Researcher: An arginine flanked by aspartates stands out on a loop of our target, a Roadblock/LAMTOR2 domain-containing protein from Acidobacteriota. The binder is a nanobody.

The target sequence is: MFQQILDQLIERVPEALAATFNDRDGDPICSRTIQVSNEGLQLLGAYQHVVKRHLQQAVEEFDRGEVKQVAFATDQHWILMMGAKEQCTLVLVMQREGLLGRARFYMEQAIGALNDEL

The starting nanobody is: EVQLVESGGGLVKPGGSLRLSCAASGFTVSGYAMAWFRQAPGKEREFVSAIYRDGKTLYARSVKGRFTISRDNAKNSLYLQMNSLRAEDTAVYYCAAKDSLTGSGWTSEKAYWGQGTLVTVSS

Backbone model:
């Protein structure tokens, strides 16, 4: 189900530190973590929800479509976010030295499987 | 004091139906996102269904078309109508509530959870 899909994503992305599947409010429905606390994942979900909503507002003001993916870096991590059905979001936290292209590829496969479970 | 109290669990044959209820006190259900989760023996707790403040619903595929989540604001209660029950639906079912304004998550210590009601689907 959701948990097995997240387990596969983390296994296939060696630099992954956590994955979370969030509802339309940005709150985790399901999480897997190697080094990030569950409270940290909840806080990240809340912030990513706000960030995505503001980016979507900006895109709508310019009539440029819908935000599908967001990637940003901190000094320690990459944080990748991709939309799923029902306004759900997949979030992956990974080390800075990771390959973004590989992470995005497996996140897109995970999105397909997660959508099939909605 | 906030409380969520589930009821309506029991033993039912495959193909049968049950309706779970969750009575809320200490808050108004219309102001919250509410959900059902379940936990089968030896398994992790898993998402079943949610209903949000605007009335939109979300279902796990395993229950979609068989289960219906609903909210009765006048009775301050959440319901789960379970039809076409299968053996794999056997679990303890939990009611949960989260306040979208405080950023509480389903799995956070700030979310409200009931104590659970057991559903057993067996021949």
């Amino acid at each position: 189900m959701f948990q097995q899909i997240l387990d596969q994503l983390i296994e296939r992305v060696p630099e992954a530190l956590a994955a979370t599947f969030n509802d339309r409010d940005g709150d985790p429905i399901c999480s897997r973590t190697i080094q990030v606390s569950n409270e940290g994942l909840q806080l990240l979900g809340a912030y990513q929800h706000v960030v995505k909503r503001h980016l979507q507002q900006a895109v709508e003001e310019f009539d440029r479509g819908e935000v599908k993916q967001v990637a940003f870096a901190t000094d320690q991590h990459w944080i990748l976010m991709m939309g799923a059905k029902e306004q759900c979001t997949l979030v992956l936290v990974m080390q800075r030295e990771g390959l973004l292209g590989r992470a995005r590829f497996y996140m897109e496969q995970a999105i397909g499987a997660l959508n099939d479970e909605l | 004091e906030v409380q969520l109290v589930e009821s309506g669990g029991g033993l039912v044959k495959p193909g049968g139906s049950l309706r779970l209820s969750c009575a809320a006190s200490g808050f108004t259900v219309s102001g919250y996102a509410m959900a059902w989760f379940r936990q089968a023996p030896g398994k992790e707790r898993e998402f079943v269904s949610a209903i949000y403040r605007d009335g939109k619903t979300l279902y796990a595929r395993s229950v979609k078309g068989r289960f219906t989540i609903s909210r009765d604001n006048a009775k301050n209660s959440l319901y789960l109508q379970m039809n076409s029950l299968r053996a794999e639906d056997t679990a303890v079912y939990y009611c949960a509530a989260k306040d979208s304004l405080t950023g509480s998550g389903w799995t956070s210590e700030k979310a409200y959870w009931g104590q659970g009601t057991l559903v057993t689907v067996s021949s």

Numbering runs sequentially along each chain, without an antibody scheme. How do the two meet?

Modeller: The structures, and every verdict on whether an edit helps, hurts or leaves binding alone, are computed rather than measured. That arginine is the target's Arg24, in a loop with Asp23, Asp25 and Asp27. The binder meets this loop with Tyr52, Asp54 and Lys56 of CDR2, and Lys98, Ser100 and Trp106 of CDR3. Its framework reaches further, to target residues including Ile29, Arg32, Glu117 and Leu118.

Researcher: Each variant is compared with the best design so far, which we call the reference. What happens with aspartate in place of Tyr52?

Modeller: Computed binding goes down sharply. The tyrosine hydrogen-bonds to the target's Asp23 and lies against Asp23, Arg24 and Asp25, whereas the variant cannot be placed with confidence. Aspartate probably suffers both from losing the ring and from bringing negative charge to an acidic loop.

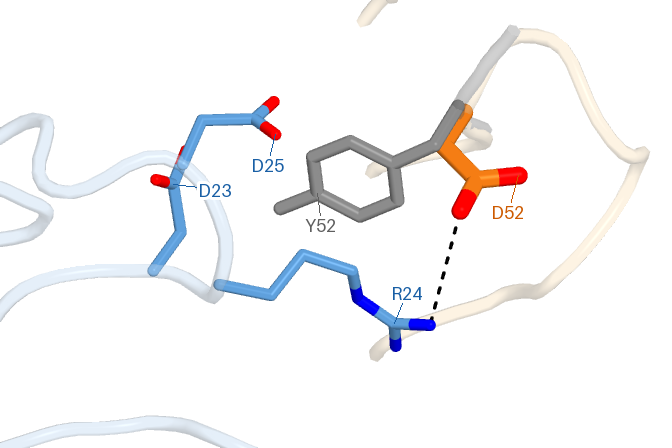
Aspartate in place of Tyr52, with the old side chain gray, the new one orange, and target residues Asp23, Arg24 and Asp25 blue. Only one of the repeated predictions is pictured each time, with dashes for its possible hydrogen bonds; the discussion ignores those that don't recur across predictions.

Researcher: And arginine in place of Ser100, in CDR3?

Modeller: This is predicted to improve binding, and it becomes the reference. Serine hydrogen-bonds to the target's Asp25, while arginine has no consistent partner, so the contacts do not explain the gain.

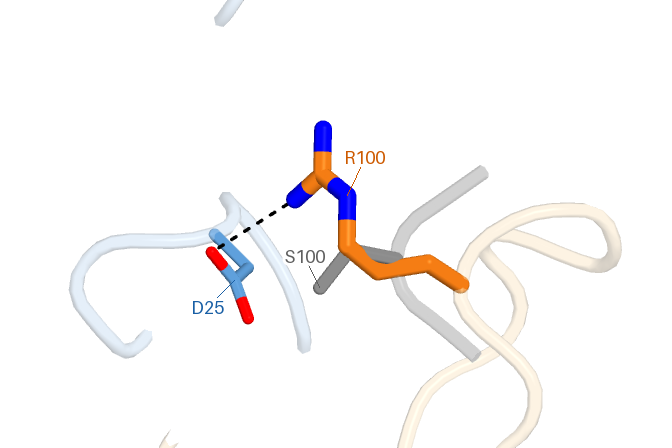
Arginine in place of Ser100, with the target's Asp25.

Researcher: What about glycine in place of Asp54, with proline in place of Arg100?

Modeller: The modelled interface deteriorates badly. Asp54 forms a salt bridge with the target's Arg24, which glycine cannot supply, and no reliable pose emerges. Arg100 has no stable contact to lose, but proline restricts the backbone, so either edit could be responsible.

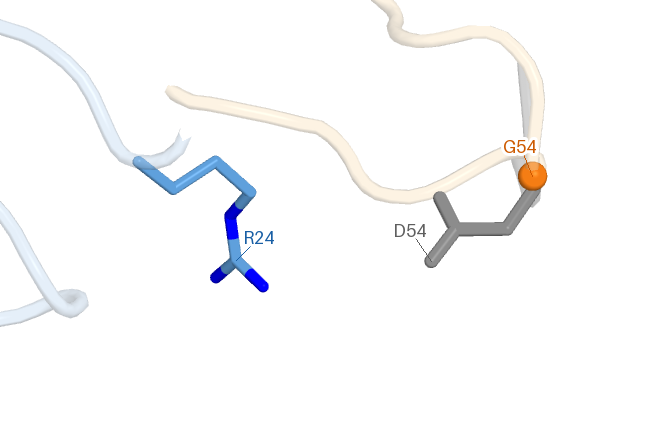
Glycine in place of Asp54, with the target's Arg24.

Researcher: Suppose we have threonine in place of Lys56 and isoleucine in place of Arg100.

Modeller: That variant is predicted to bind more weakly. Lys56 rests against the target's Arg24 despite their like charges, and threonine makes a hydrogen bond to it instead. Neither residue at binder position 100 holds a lasting contact. The exchange looks harmless, so the contacts leave the decline unexplained.

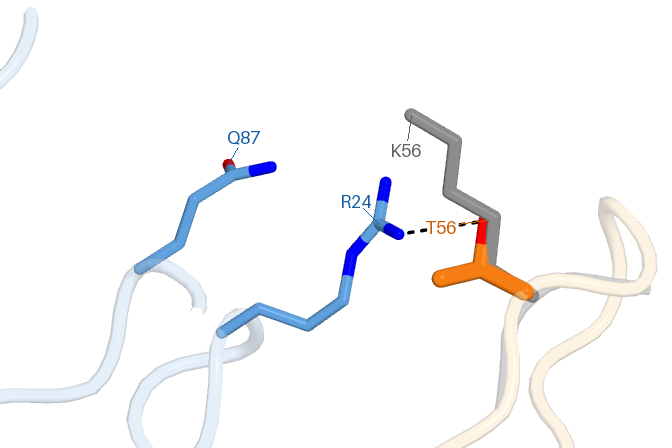
Threonine in place of Lys56, with the target's Arg24 and Gln87.

Researcher: In CDR1, how does glutamine in place of Ala33 fare?

Modeller: It is predicted to impair binding severely. Alanine only grazes the target's Asp25, and with glutamine the binder has no dependable placement. There may be too little room here for a longer side chain.

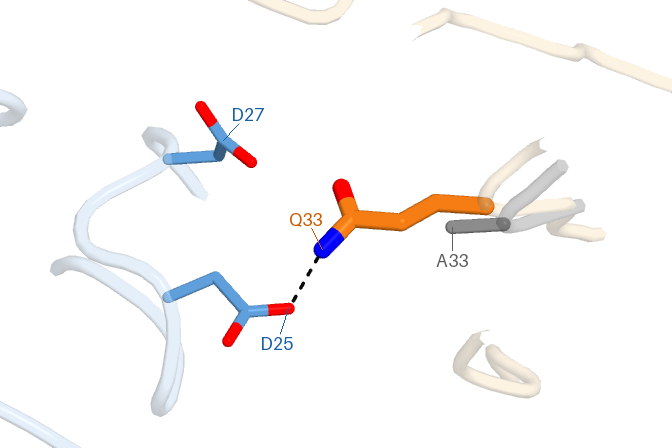
Glutamine in place of Ala33, with the target's Asp25 and Asp27.

Researcher: Take serine in place of Asp54, together with glutamine in place of Arg100.

Modeller: Computed binding falls a long way, and the arrangement of the complex becomes uncertain. Serine is polar but lacks the charge for a salt bridge to the target's Arg24. That is a plausible cause, though the loss of Arg100 cannot be separated from it.

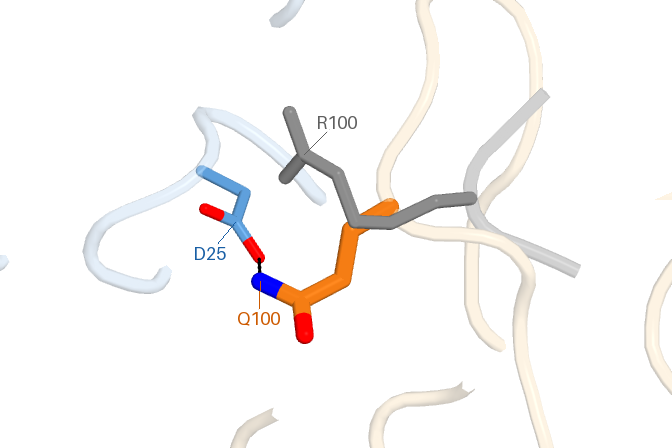
Glutamine in place of Arg100, with the target's Asp25.

Researcher: What does tryptophan in place of Asp54 do?

Modeller: The variant is predicted to bind far more weakly. A bulky, neutral ring replaces the carboxylate paired with the target's Arg24, and no convincing pose remains. This edit stands alone, so position 54 matters in itself, whether through charge, size or both.

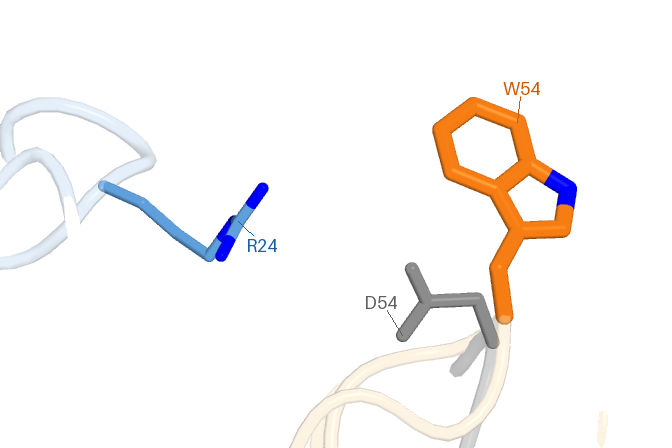
Tryptophan in place of Asp54, with the target's Arg24.

Researcher: And tyrosine in place of Asp54, plus asparagine in place of Gly103 in CDR3?

Modeller: The modelled interface deteriorates greatly, leaving no trustworthy placement. Tyrosine cannot keep the salt bridge to the target's Arg24, while asparagine adds a side chain where glycine just brushes the target's Asp27. Losing Asp54 fits the earlier pattern, but both edits may contribute.

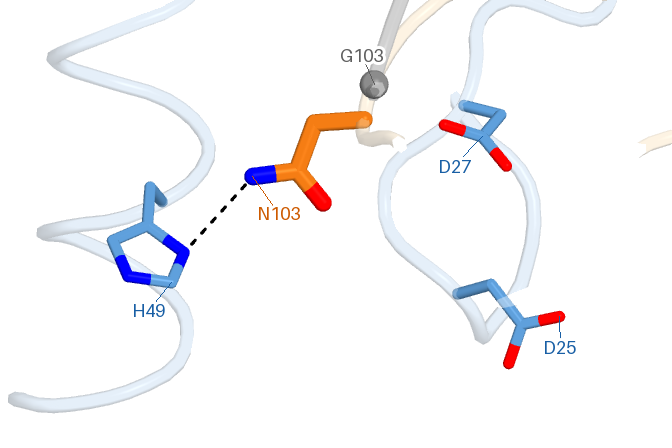
Asparagine in place of Gly103, with the target's Asp25, Asp27 and His49.

Researcher: How about glutamate in place of Lys56, with histidine in place of Leu58 in the framework?

Modeller: Together they are predicted to impair binding heavily. In the reference, Lys56 lies against the target's Arg24, and Leu58 against its Glu86 and Cys88. The variant cannot be docked reliably. Glutamate might seem a natural partner for arginine, but it adds negative charge near several acids, and histidine may fit poorly where leucine sits. Neither explanation is isolated.

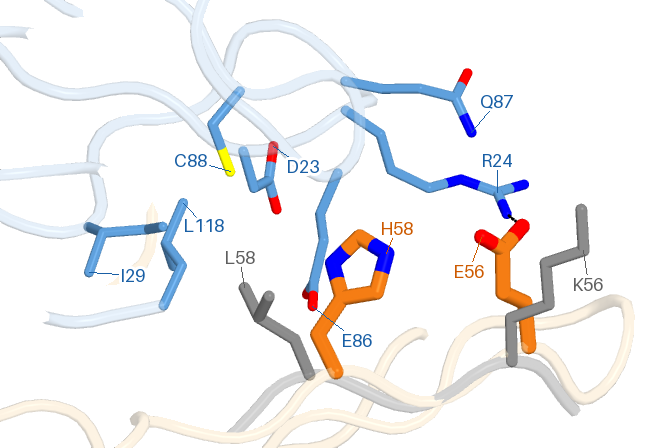
Histidine in place of Leu58 and glutamate in place of Lys56, with target residues including Arg24, Glu86 and Cys88.

Researcher: What of glycine in place of Ser104, in CDR3?

Modeller: Computed binding is essentially unchanged, so the reference stays. Serine and glycine both skim the target's Asp27 and Gln42, which suggests the hydroxyl contributes little.

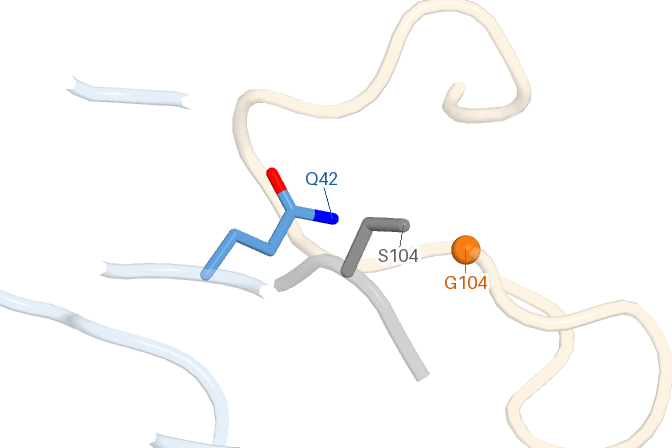
Glycine in place of Ser104, with the target's Gln42 and the old binder laid onto the new pose.

Researcher: Further along CDR3, consider phenylalanine in place of Trp106 and phenylalanine in place of Thr107.

Modeller: The modelled interface improves, and both edits join Arg100 in the reference. Beforehand, Trp106 makes only glancing contact with the target's Asp23, Pro28 and Ile29, and Phe106 retains just the touch on Asp23. Thr107 has no regular partner, whereas Phe107 settles against the target's Ile29 and makes a backbone hydrogen bond to its Gln42. An aromatic ring on a hydrophobic side chain could explain the gain, but the credit belongs to the pair.

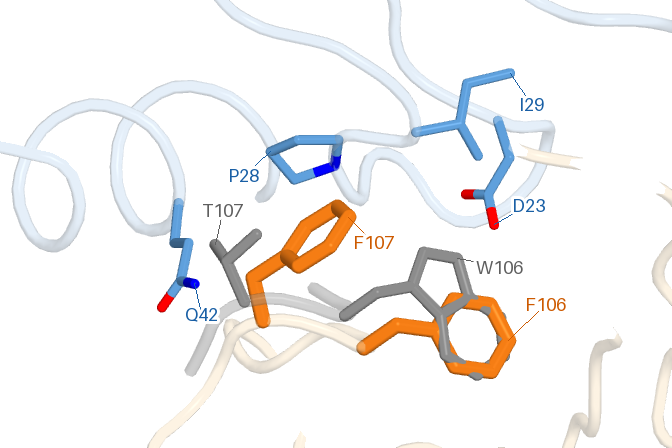
Phenylalanine in place of both Trp106 and Thr107, with the target's Asp23, Pro28, Ile29 and Gln42.

Researcher: What happens with threonine in place of Lys56 and arginine in place of Lys98?

Modeller: Computed binding drops steeply. Lys98 forms salt bridges with the target's Asp23, Asp25 and Asp27, but arginine keeps only the bridge and packing with Asp27. Thr56 hydrogen-bonds to the target's Arg24 where lysine leans on it, and Phe107 comes away from the target's Ile29. The lost contacts may contribute, but this variant cannot assign the decline to either edit.

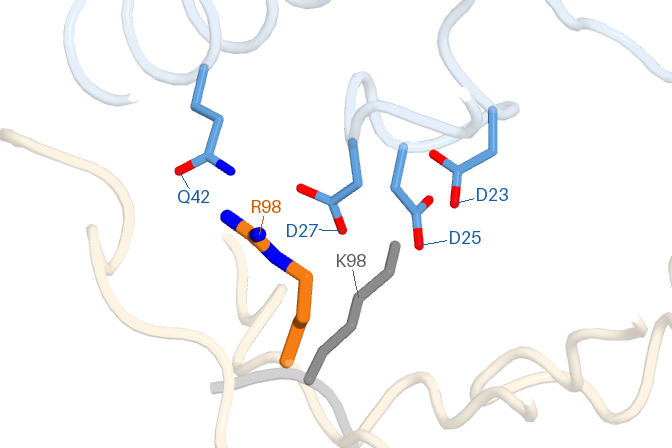
Arginine in place of Lys98, with the target's Asp23, Asp25, Asp27 and Gln42.

Researcher: And arginine in place of Lys98 with leucine in place of Arg100?

Modeller: This is also predicted to bind much more weakly. Here Arg98 preserves the lysine's salt bridges, and Leu100 lightly touches the target's Asp25, where Arg100 has no settled contact. Elsewhere, the binder's Lys56, Leu58 and Phe107 lose their packing against the target's Arg24, Cys88 and Ile29, respectively. Keeping those salt bridges is apparently not enough.

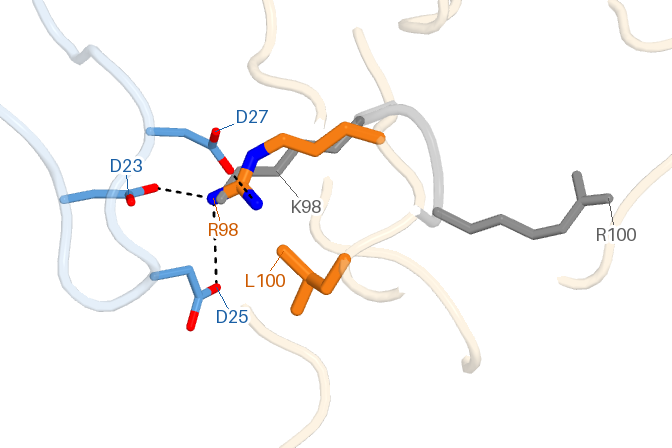
Arginine in place of Lys98 and leucine in place of Arg100, with the target's Asp23, Asp25 and Asp27.

Researcher: What about glycine in place of Ala33 with arginine in place of Lys98?

Modeller: That variant is predicted to bind more tightly, and it becomes the reference. The binder shifts its pose. Gly33 gives up alanine's faint contact with the target's Asp25, and Arg98 rests against the target's Asp27 without the lysine's salt bridges. Arg100 now forms a salt bridge to that aspartate.

The same packing by Lys56, Leu58 and Phe107 disappears as in the previous variant, so those losses alone cannot decide the outcome. Perhaps glycine makes room for the larger Arg98 and lets Arg100 engage, but neither edit is seen alone.

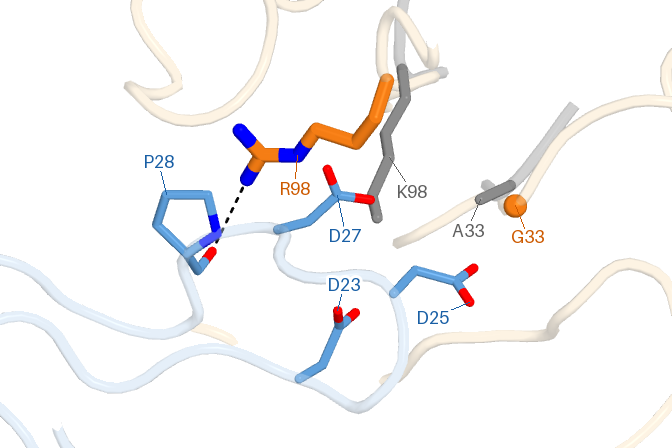
Arginine in place of Lys98 and glycine in place of Ala33, with the target's Asp23, Asp25, Asp27 and Pro28.

Researcher: How does threonine in place of Lys56 fare on this reference?

Modeller: Computed binding holds about level, and Lys56 stays. Threonine replaces a like-charge approach to the target's Arg24 with a hydrogen bond, to no evident benefit. This hints that its partner edits drive the earlier declines, although the reference is different now.

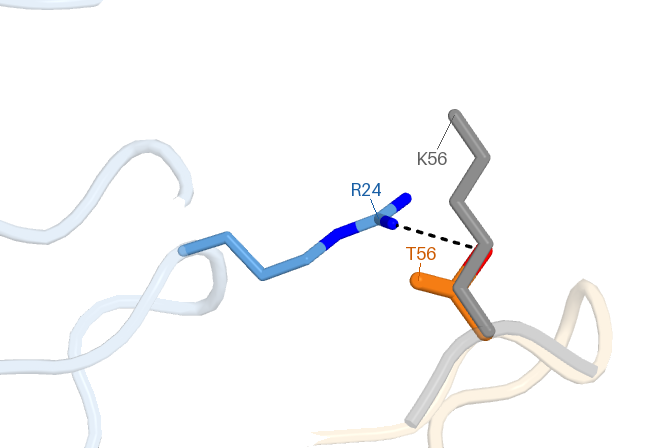
Threonine in place of Lys56, with the target's Arg24.

Researcher: Consider asparagine in place of Asp54 and leucine in place of Lys56.

Modeller: The modelled interface deteriorates drastically, and no credible pose is found. Asparagine keeps roughly the shape of aspartate without the charge that pairs with the target's Arg24, while leucine removes a positive charge near that arginine. This supports a need for the acid at position 54, though leucine may share the blame.

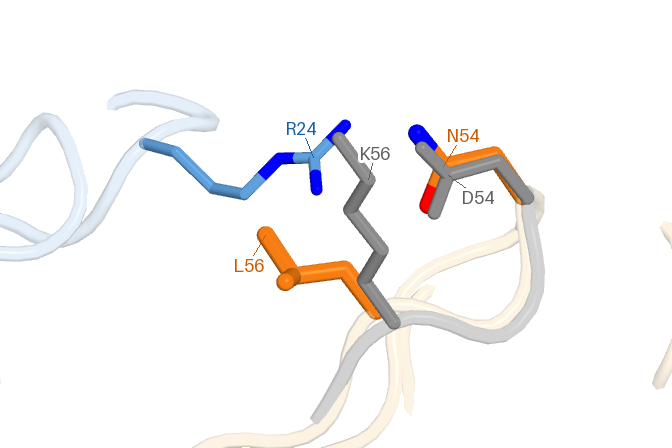
Leucine in place of Lys56 and asparagine in place of Asp54, with the target's Arg24 and the variant laid onto the earlier design's pose.

Researcher: And histidine in place of Arg100?

Modeller: Predicted binding is much the same, so the reference keeps arginine. Both side chains lie against the target's Asp25. The pose shifts, and a hydrogen bond to the target's Asp27 replaces the salt bridge, suggesting that a polar contact can serve here.

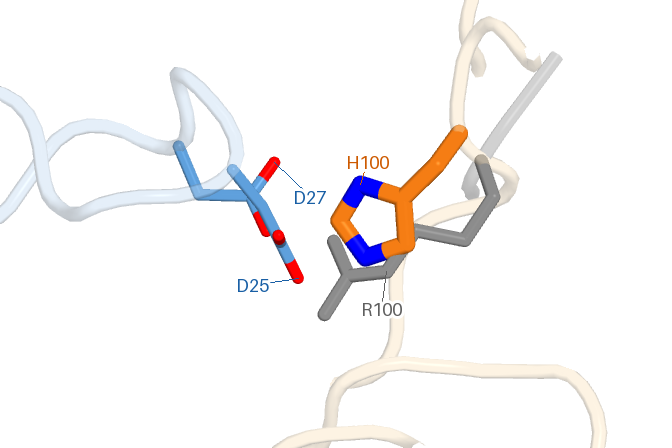
Histidine in place of Arg100, with the target's Asp25 and Asp27.

Researcher: Which design is best overall?

Modeller: The one with glycine in place of Ala33, arginine in place of both Lys98 and Ser100, and phenylalanine in place of both Trp106 and Thr107. It is predicted to bind far more tightly than the start, with moderate confidence in the modelled interface.

Its sequence is: EVQLVESGGGLVKPGGSLRLSCAASGFTVSGYGMAWFRQAPGKEREFVSAIYRDGKTLYARSVKGRFTISRDNAKNSLYLQMNSLRAEDTAVYYCAARDRLTGSGFFSEKAYWGQGTLVTVSS

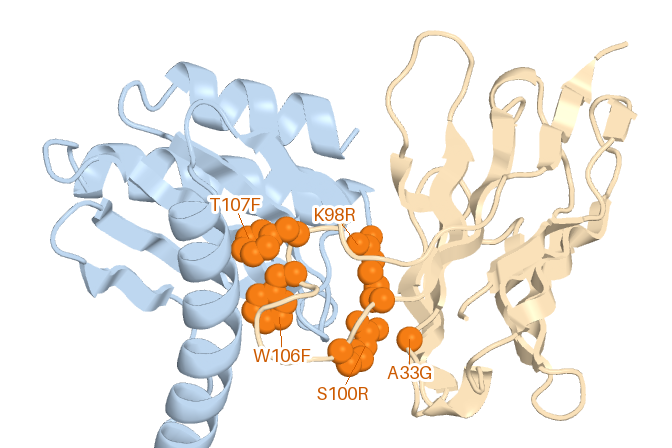
The whole final complex, with the target pale blue, the binder pale orange, and side chains that differ from the start as orange spheres.

Researcher: What does this target want from a binder?

Modeller: The predictions favor a binder fitted to the target's loop from Asp23 to Asp27. In CDR2, that means tyrosine at 52 to cover the loop and hydrogen-bond to it, and aspartate at 54 to pair with the target's Arg24. In CDR3, they favor a positive side chain at 98, with arginine succeeding only alongside glycine at 33. Position 100 suits arginine or, in the final design, histidine, either of which reaches the target's Asp25 and Asp27. The phenylalanines at 106 and 107 are favored as a pair, though neither holds a firm contact in the final pose.

The framework supplies the rest: Glu44 pairs with the target's Arg32, hydrophobic Phe47 covers its Ile29, Leu58 meets its Glu86 and Leu118, and Arg61 and Lys64 hydrogen-bond to the backbone at its C-terminus. None of these is edited alone, so their preferences remain open.

Threonine at binder position 56 and glycine at 104 appear tolerated. The predictions argue against replacing Asp54, putting aspartate at 52 or glutamine at 33, and treating lysine and arginine at 98 as interchangeable without regard to their neighbors.